The target is the methylated-DNA--[protein]-cysteine S-methyltransferase from Listeria.

Target sequence: MEISSLESPLGKLDLVVQNSYVTRISYGAKGLHETGSQEEKRVMNQLKEELTAYFSGELQQFQIDFQISGTPFEQSVYQTLLTIPYGEFWSYKEVARAIQNESSVRAVGQANRKNPLPILVPCHRVVQENGKLGGYNGADFQTKVALLELEMNHKNDFWT

Starting minibinder sequence: MSRRLRDAAEYIREFLLADMDPDFQRVLFLQLRLMGLTEEEAKEVFREAVEGSPEAKPIVEFLRGFPDDVLRKVFDEETIRYIKQ

Modelled complex:
Amino acid sequence: MEISSLESPLGKLDLVVQNSYVTRISYGAKGLHETGSQEEKRVMNQLKEELTAYFSGELQQFQIDFQISGTPFEQSVYQTLLTIPYGEFWSYKEVARAIQNESSVRAVGQANRKNPLPILVPCHRVVQENGKLGGYNGADFQTKVALLELEMNHKNDFWT
Amino acid sequence: MSRRLRDAAEYIREFLLADMDPDFQRVLFLQLRLMGLTEEEAKEVFREAVEGSPEAKPIVEFLRGFPDDVLRKVFDEETIRYIKQ
Repeated sequence: MEISSLESPLGKLDLVVQNSYVTRISYGAKGLHETGSQEEKRVMNQLKEELTAYFSGELQQFQIDFQISGTPFEQSVYQTLLTIPYGEFWSYKEVARAIQNESSVRAVGQANRKNPLPILVPCHRVVQENGKLGGYNGADFQTKVALLELEMNHKNDFWT
Repeated sequence: MSRRLRDAAEYIREFLLADMDPDFQRVLFLQLRLMGLTEEEAKEVFREAVEGSPEAKPIVEFLRGFPDDVLRKVFDEETIRYIKQ
């Protein structure tokens, strides 16, 4: 297991690689460090390079391999999120519809908040109906604002 | 003003009342871009959010502390005069 950290515009990120896969990204973490295999170090270095390029606006599609933990329902949510293009957004209702479970909007929201691989699995690209950001408190809101702004500014310039 | 724009203005007013952040421009512009409003519609929404209810008084007091050139990025001249009165 390779555990390292990266400074970012969102603060310090803790990164976990197991075998050949990224398995966790955490905001505001303690900065734990663990040295893994040479393959795990290679994957960690690629992850850091891709995240750095993403935060600079140079990378719009990740190539890094990752592995997502979760229940079958959570997995279906995360696979659906991966189909939302860079700089675009869906509502929670649209995600629920895409997984063919329109009554699951609240559970989609819960799965979205539990996402173990934020940024790579774009939970920030999901907003409320009619484009409303919703909650205006906590670190989750500020993270969503920062990531959406980053992506939309590098995709097109709507208001300058 | 259409129902769509009135609903947006009510949402923006509640948003500002909940968080009077000094960097309010950035978050408000993102929010309105996500709602699909044009720049002209956004100005109308901002005006209604500030002028459309007496409950916006704390917002007006907060905004009064900003230079006019900062306010002009968001508000038209009539609304700035309202804020500064």

Every structure and binding outcome described here is computed rather than measured.

The first mutant carries Q31R in helix 2 of the binder, where Q31 hydrogen-bonds to the backbone of target G131 and L133 and rests against K132 and L133. It is predicted to bind much more weakly than the starting design, which remains the running best. No reliable pose emerges. Arginine is probably too long for this position, and it cannot both donate and accept hydrogen bonds as the glutamine amide does.

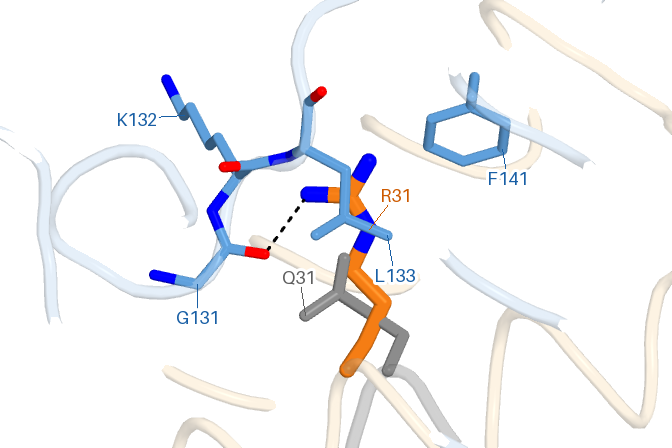
Q31R is shown near G131, K132 and L133, with the old side chain gray, the new one orange and target residues blue. In every panel, a dashed line is a polar contact in that particular model; only those that persist from model to model count as bonds in the text.

E39Q removes a negative charge from binder helix 3, where E39 only grazes target W159. The modelled interaction is essentially unchanged, and the edit is not kept. Q39 brushes target W159 and T160, so the charge appears to matter little at this edge.

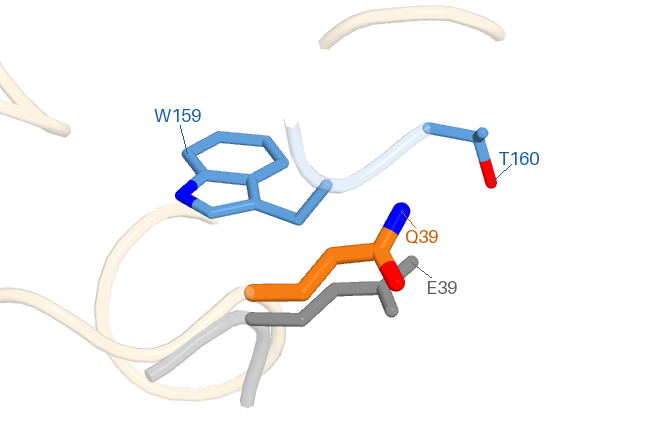
E39Q is shown beside target W159 and T160.

L30Y replaces a helix 2 leucine that sits against target V145 and L148. The modelled interaction gets much weaker. The binder has no dependable placement, and a likely reason is that the bulky ring and its polar hydroxyl do not fit where leucine meets the target helix.

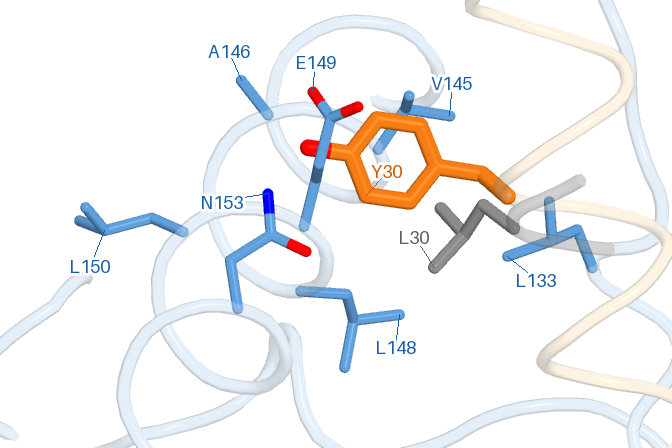
L30Y is overlaid on the earlier design's pose, near target V145, L148 and E149.

L32G/R33E changes two neighbours in helix 2. L32 touches target W159, while R33 lies against M152, F158 and W159 and hydrogen-bonds to N153. This mutant is predicted to bind far more weakly, and its pose is uncertain. Glycine removes a hydrophobic side chain and may loosen the helix, while glutamate shortens the reach and reverses the charge. Either edit could be responsible.

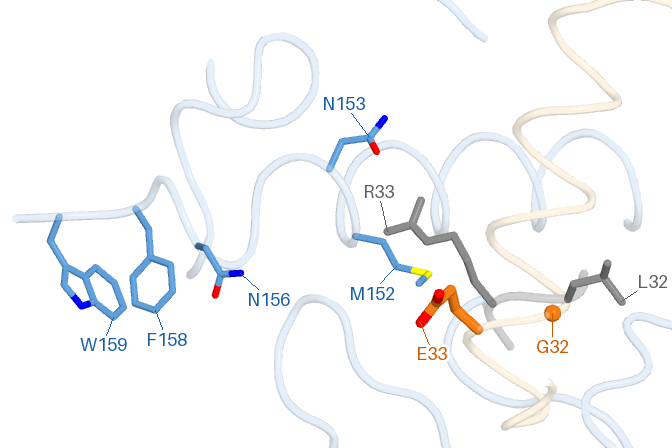
L32G/R33E is shown with target M152, N153, F158 and W159.

In helix 1, F15V replaces a ring that contacts the target's aromatic Y136 and F141. The modelled interaction weakens. No trustworthy pose is available, but valine is probably too short to reach both target rings.

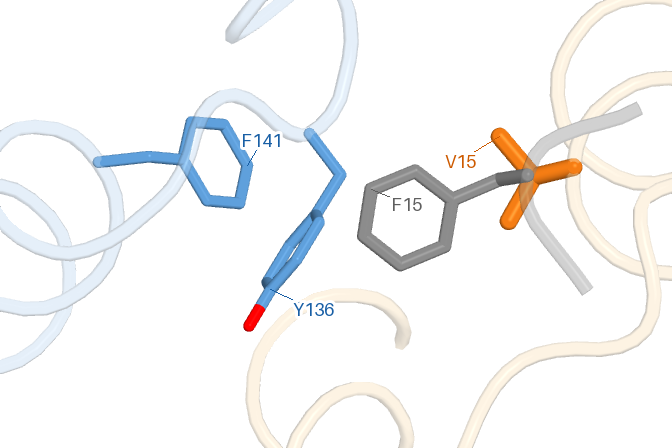
F15V is shown next to target Y136 and F141.

F15A cuts the same side chain, the partner of target Y136 and F141, down to a methyl group. The mutant is predicted to bind more weakly than the running best, again without a settled pose. Because alanine suits a helix well, lost aromatic contact explains the two results better than valine's poor helix preference does.

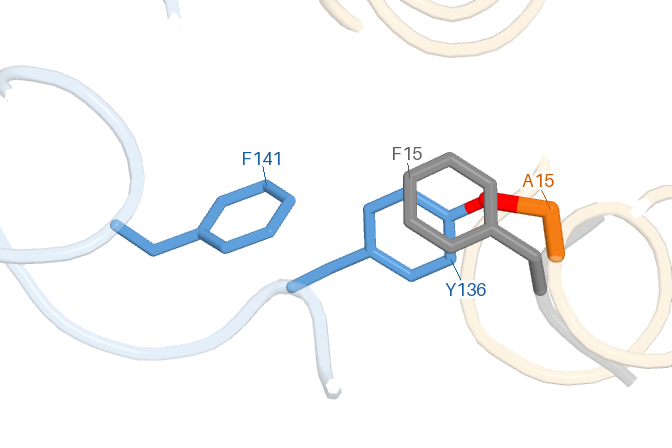
F15A is shown next to target Y136 and F141.

R26Y alters helix 2 where R26 lies against target E149 and forms a salt bridge with it. Weaker binding is predicted. The new contacts cannot be read with confidence, though a neutral tyrosine cannot preserve the charge pair, which may account for the loss.

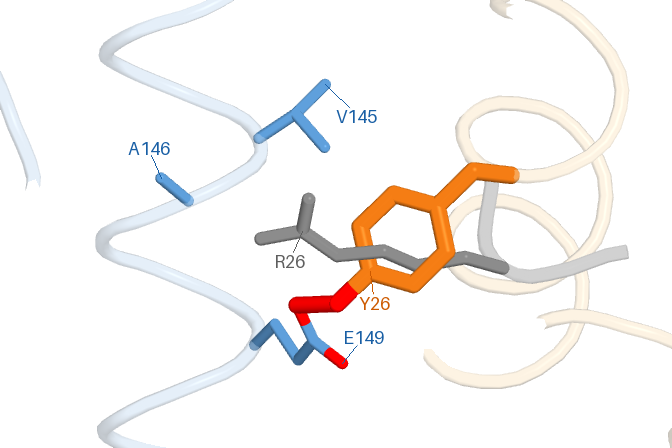
R26Y is shown with target V145, A146 and E149.

L34R replaces the helix 2 leucine nestled among target F89, G131, L133 and M152. The modelled interaction becomes far weaker, with no convincing arrangement of the complex. This largely nonpolar pocket probably cannot accommodate a long, charged side chain.

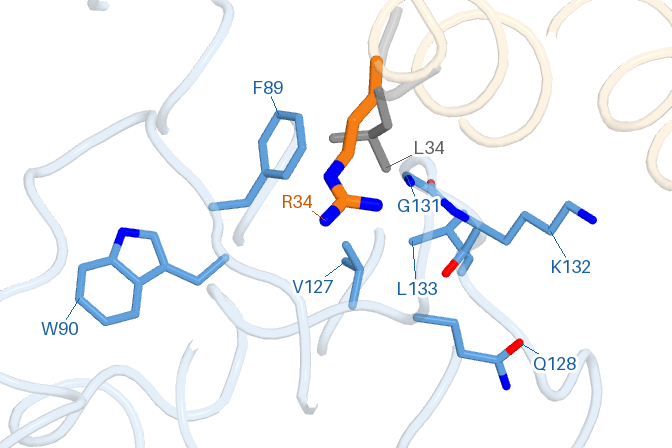
L34R is overlaid on the earlier design's pose, near target F89, G131 and L133.

D19N/F29R pairs a loop edit with one in helix 2. D19 makes only glancing contact with target Y136, and F29 leans on target W159. The mutant is predicted to bind more tightly and becomes the running best. N19 now rests on Y136, while binder A18 loses that contact. R29 stays against W159 and adds a hydrogen bond to its backbone, as arginine can offer both a greasy stem and a polar tip. Either edit may supply the gain.

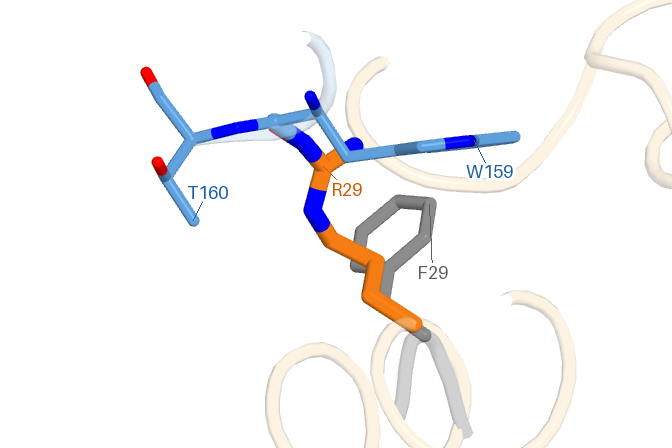
F29R is shown beside target W159 and T160.

On this background, D21W puts a large aromatic group at a loop position that only skims target Y136. Predicted binding stays about the same, so the edit is left behind. W21 lies against target F141, but that new contact brings no evident benefit.

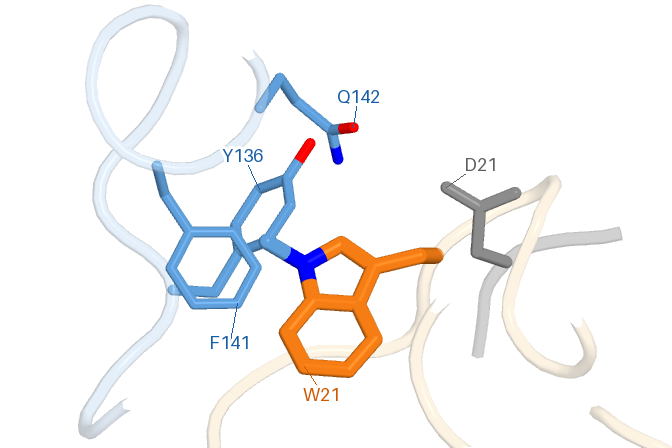
D21W is shown with target Y136, F141 and Q142.

R26K/M35S changes two helix 2 residues: R26, the salt-bridge partner of target E149, and M35, which lies along target K132. The modelled interaction gets much weaker. K26 touches target V145 and E149 without forming the bridge, and S35 merely brushes N130. Binder Q31 also loses its packing against target L133, although binder L30 and L32 gain contacts with L133 and W159, respectively. The missing bridge and the lost methionine contact are both plausible causes, and this mutant cannot separate them.

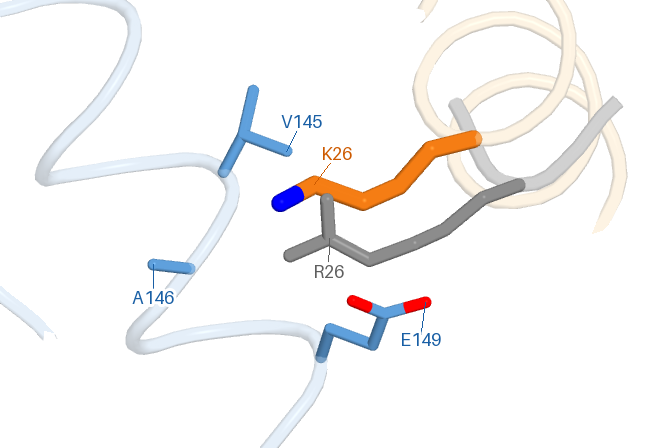
R26K is shown with target V145, A146 and E149.

L34G/T38K removes the side chain that, in the running best, contacts target F89, G131, L133, L148 and M152, and swaps a loop threonine with no consistent target contact. The pair is predicted to bind much more weakly. No clear pose results. Emptying the hydrophobic pocket is the likelier cause, though T38K is not tested alone.

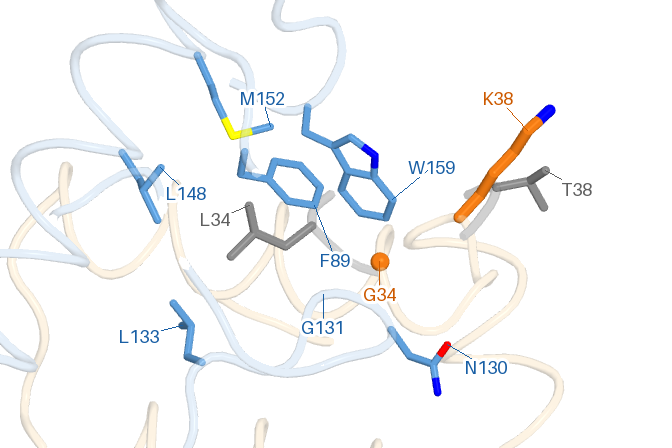
L34G/T38K is overlaid on the earlier design's pose, with target F89, L133, L148, M152 and W159.

L34R is now tried on the D19N/F29R background, where the leucine has those same target neighbours. Once more the modelled interaction is far weaker and the binder's placement is unreliable. The carried edits apparently do not offset the cost of putting arginine in this pocket.

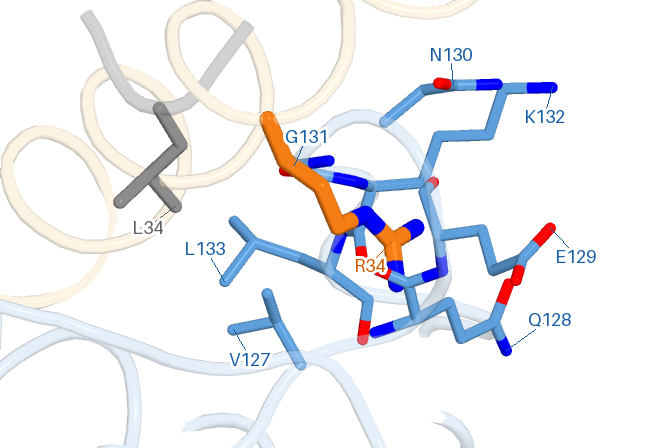
L34R is overlaid on the earlier design's pose, near target V127, G131, K132 and L133.

D21M gives a flexible, nonpolar side chain to the loop position where aspartate scarcely reaches target Y136. The modelled interaction gets stronger, and D21M joins D19N/F29R in the running best. M21 settles against Y136. Since tryptophan also removes the charge but contacts target F141 without a gain, the benefit probably comes from how methionine fits the tyrosine ring.

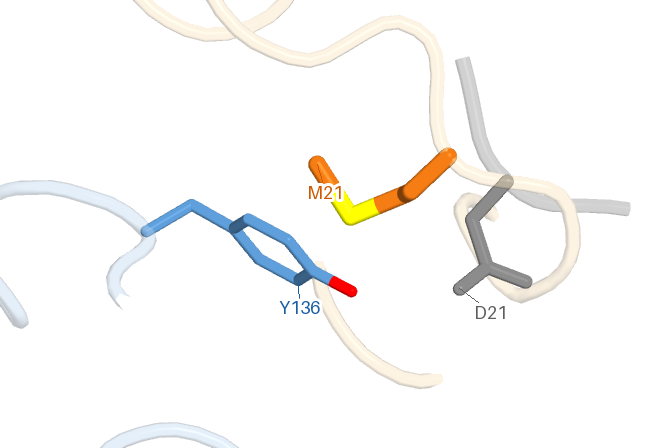
D21M is shown beside target Y136.

L34V shortens the leucine lying among target F89, G131, L133 and M152 while keeping the position hydrophobic. This mutant is predicted to bind more weakly. V34 retains those partners and adds target V127. Elsewhere, binder L30 trades target L148 for E149, binder Y11 loses its hydrogen bond to the target G134 backbone, and binder F15 and R29 gain contacts with Y136 and W159, respectively. These mixed changes give no clear explanation, but beta-branched valine may fill the pocket less snugly or suit the helix less well.

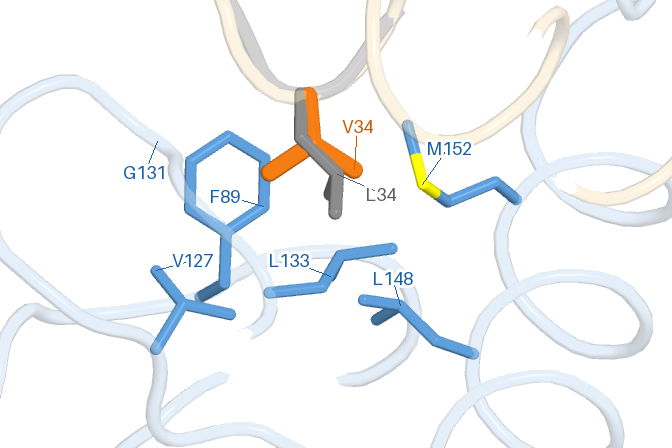
L34V is shown among target F89, V127, L133, L148 and M152.

L37F enlarges a binder loop residue that has no lasting contact with the target. Tighter binding is predicted, and the edit is carried into the running best. F37 only grazes target F158, while binder R29 and E39 gain contacts with W159 and binder Y11 loses its hydrogen bond to target G134. The direct contact seems too slight to explain the result, so the ring may act by shifting how nearby binder residues meet W159.

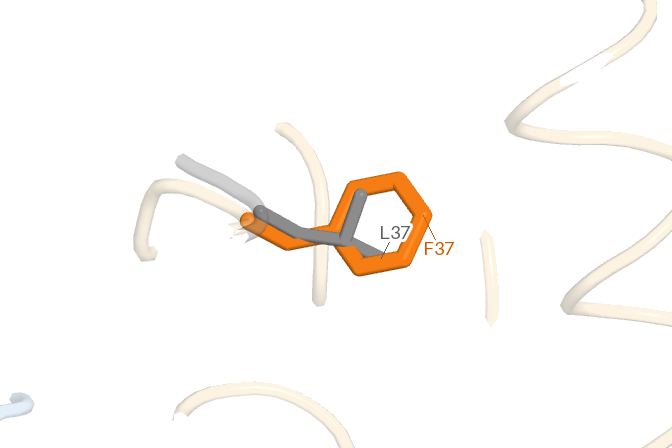
L37F is shown with no target residue close enough to be drawn.

M21S/E39K replaces the loop methionine resting on target Y136 and reverses the charge of the helix 3 glutamate now lying against target W159. The modelled interaction becomes weaker, and neither edit is kept. S21 has no persistent target contact, whereas K39 still meets W159. Losing the Y136 contact fits the other results at position 21, but the charge reversal may also contribute.

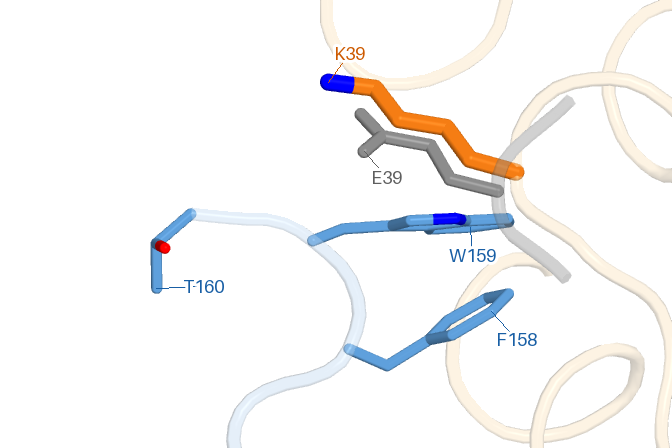
E39K is shown with target F158, W159 and T160.

The best design overall is D19N/D21M/F29R/L37F. It is predicted to bind much more tightly than the starting design, and its interface is modelled with confidence.

Final sequence: MSRRLRDAAEYIREFLLANMMPDFQRVLRLQLRLMGFTEEEAKEVFREAVEGSPEAKPIVEFLRGFPDDVLRKVFDEETIRYIKQ

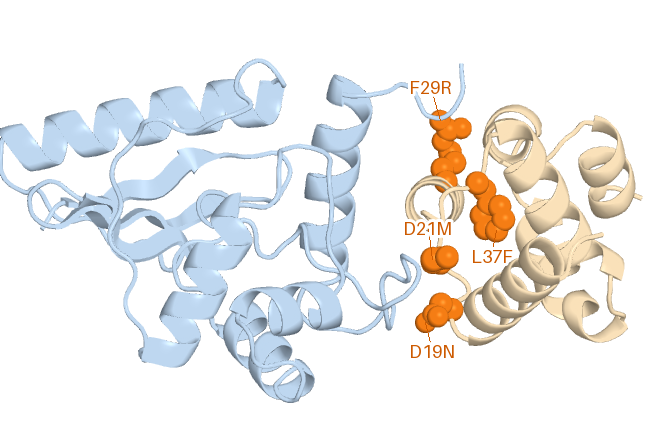
The final complex is shown with the target pale blue, the binder pale orange and the side chains that differ from the start as orange spheres.

For this target, the predictions favor an interface carried by binder helix 2. Leucines at 30 and 34 suit the hydrophobic surface formed by target F89, L133, V145, L148 and M152. Beside them, the binder does best with glutamine at 31 to bond to the target G131 and L133 backbone, and arginine at 26 to pair with target E149. Binder R33, against target M152, N153 and F158, and binder M35, along target K132, also look worth keeping, although each is changed only alongside another edit.

Around that core, the predictions favor covering the target's aromatic residues. Binder F15 spans Y136 and F141, and methionine at 21 adds contact with Y136. Binder N19 and R29, which meet target Y136 and W159, are supported as a pair, and phenylalanine at 37 is favored for less obvious reasons. The edits to avoid are a small side chain at 15, tyrosine at 26 or 30, arginine at 31 or 34, and a shorter side chain at 34, where even valine weakens the modelled interaction.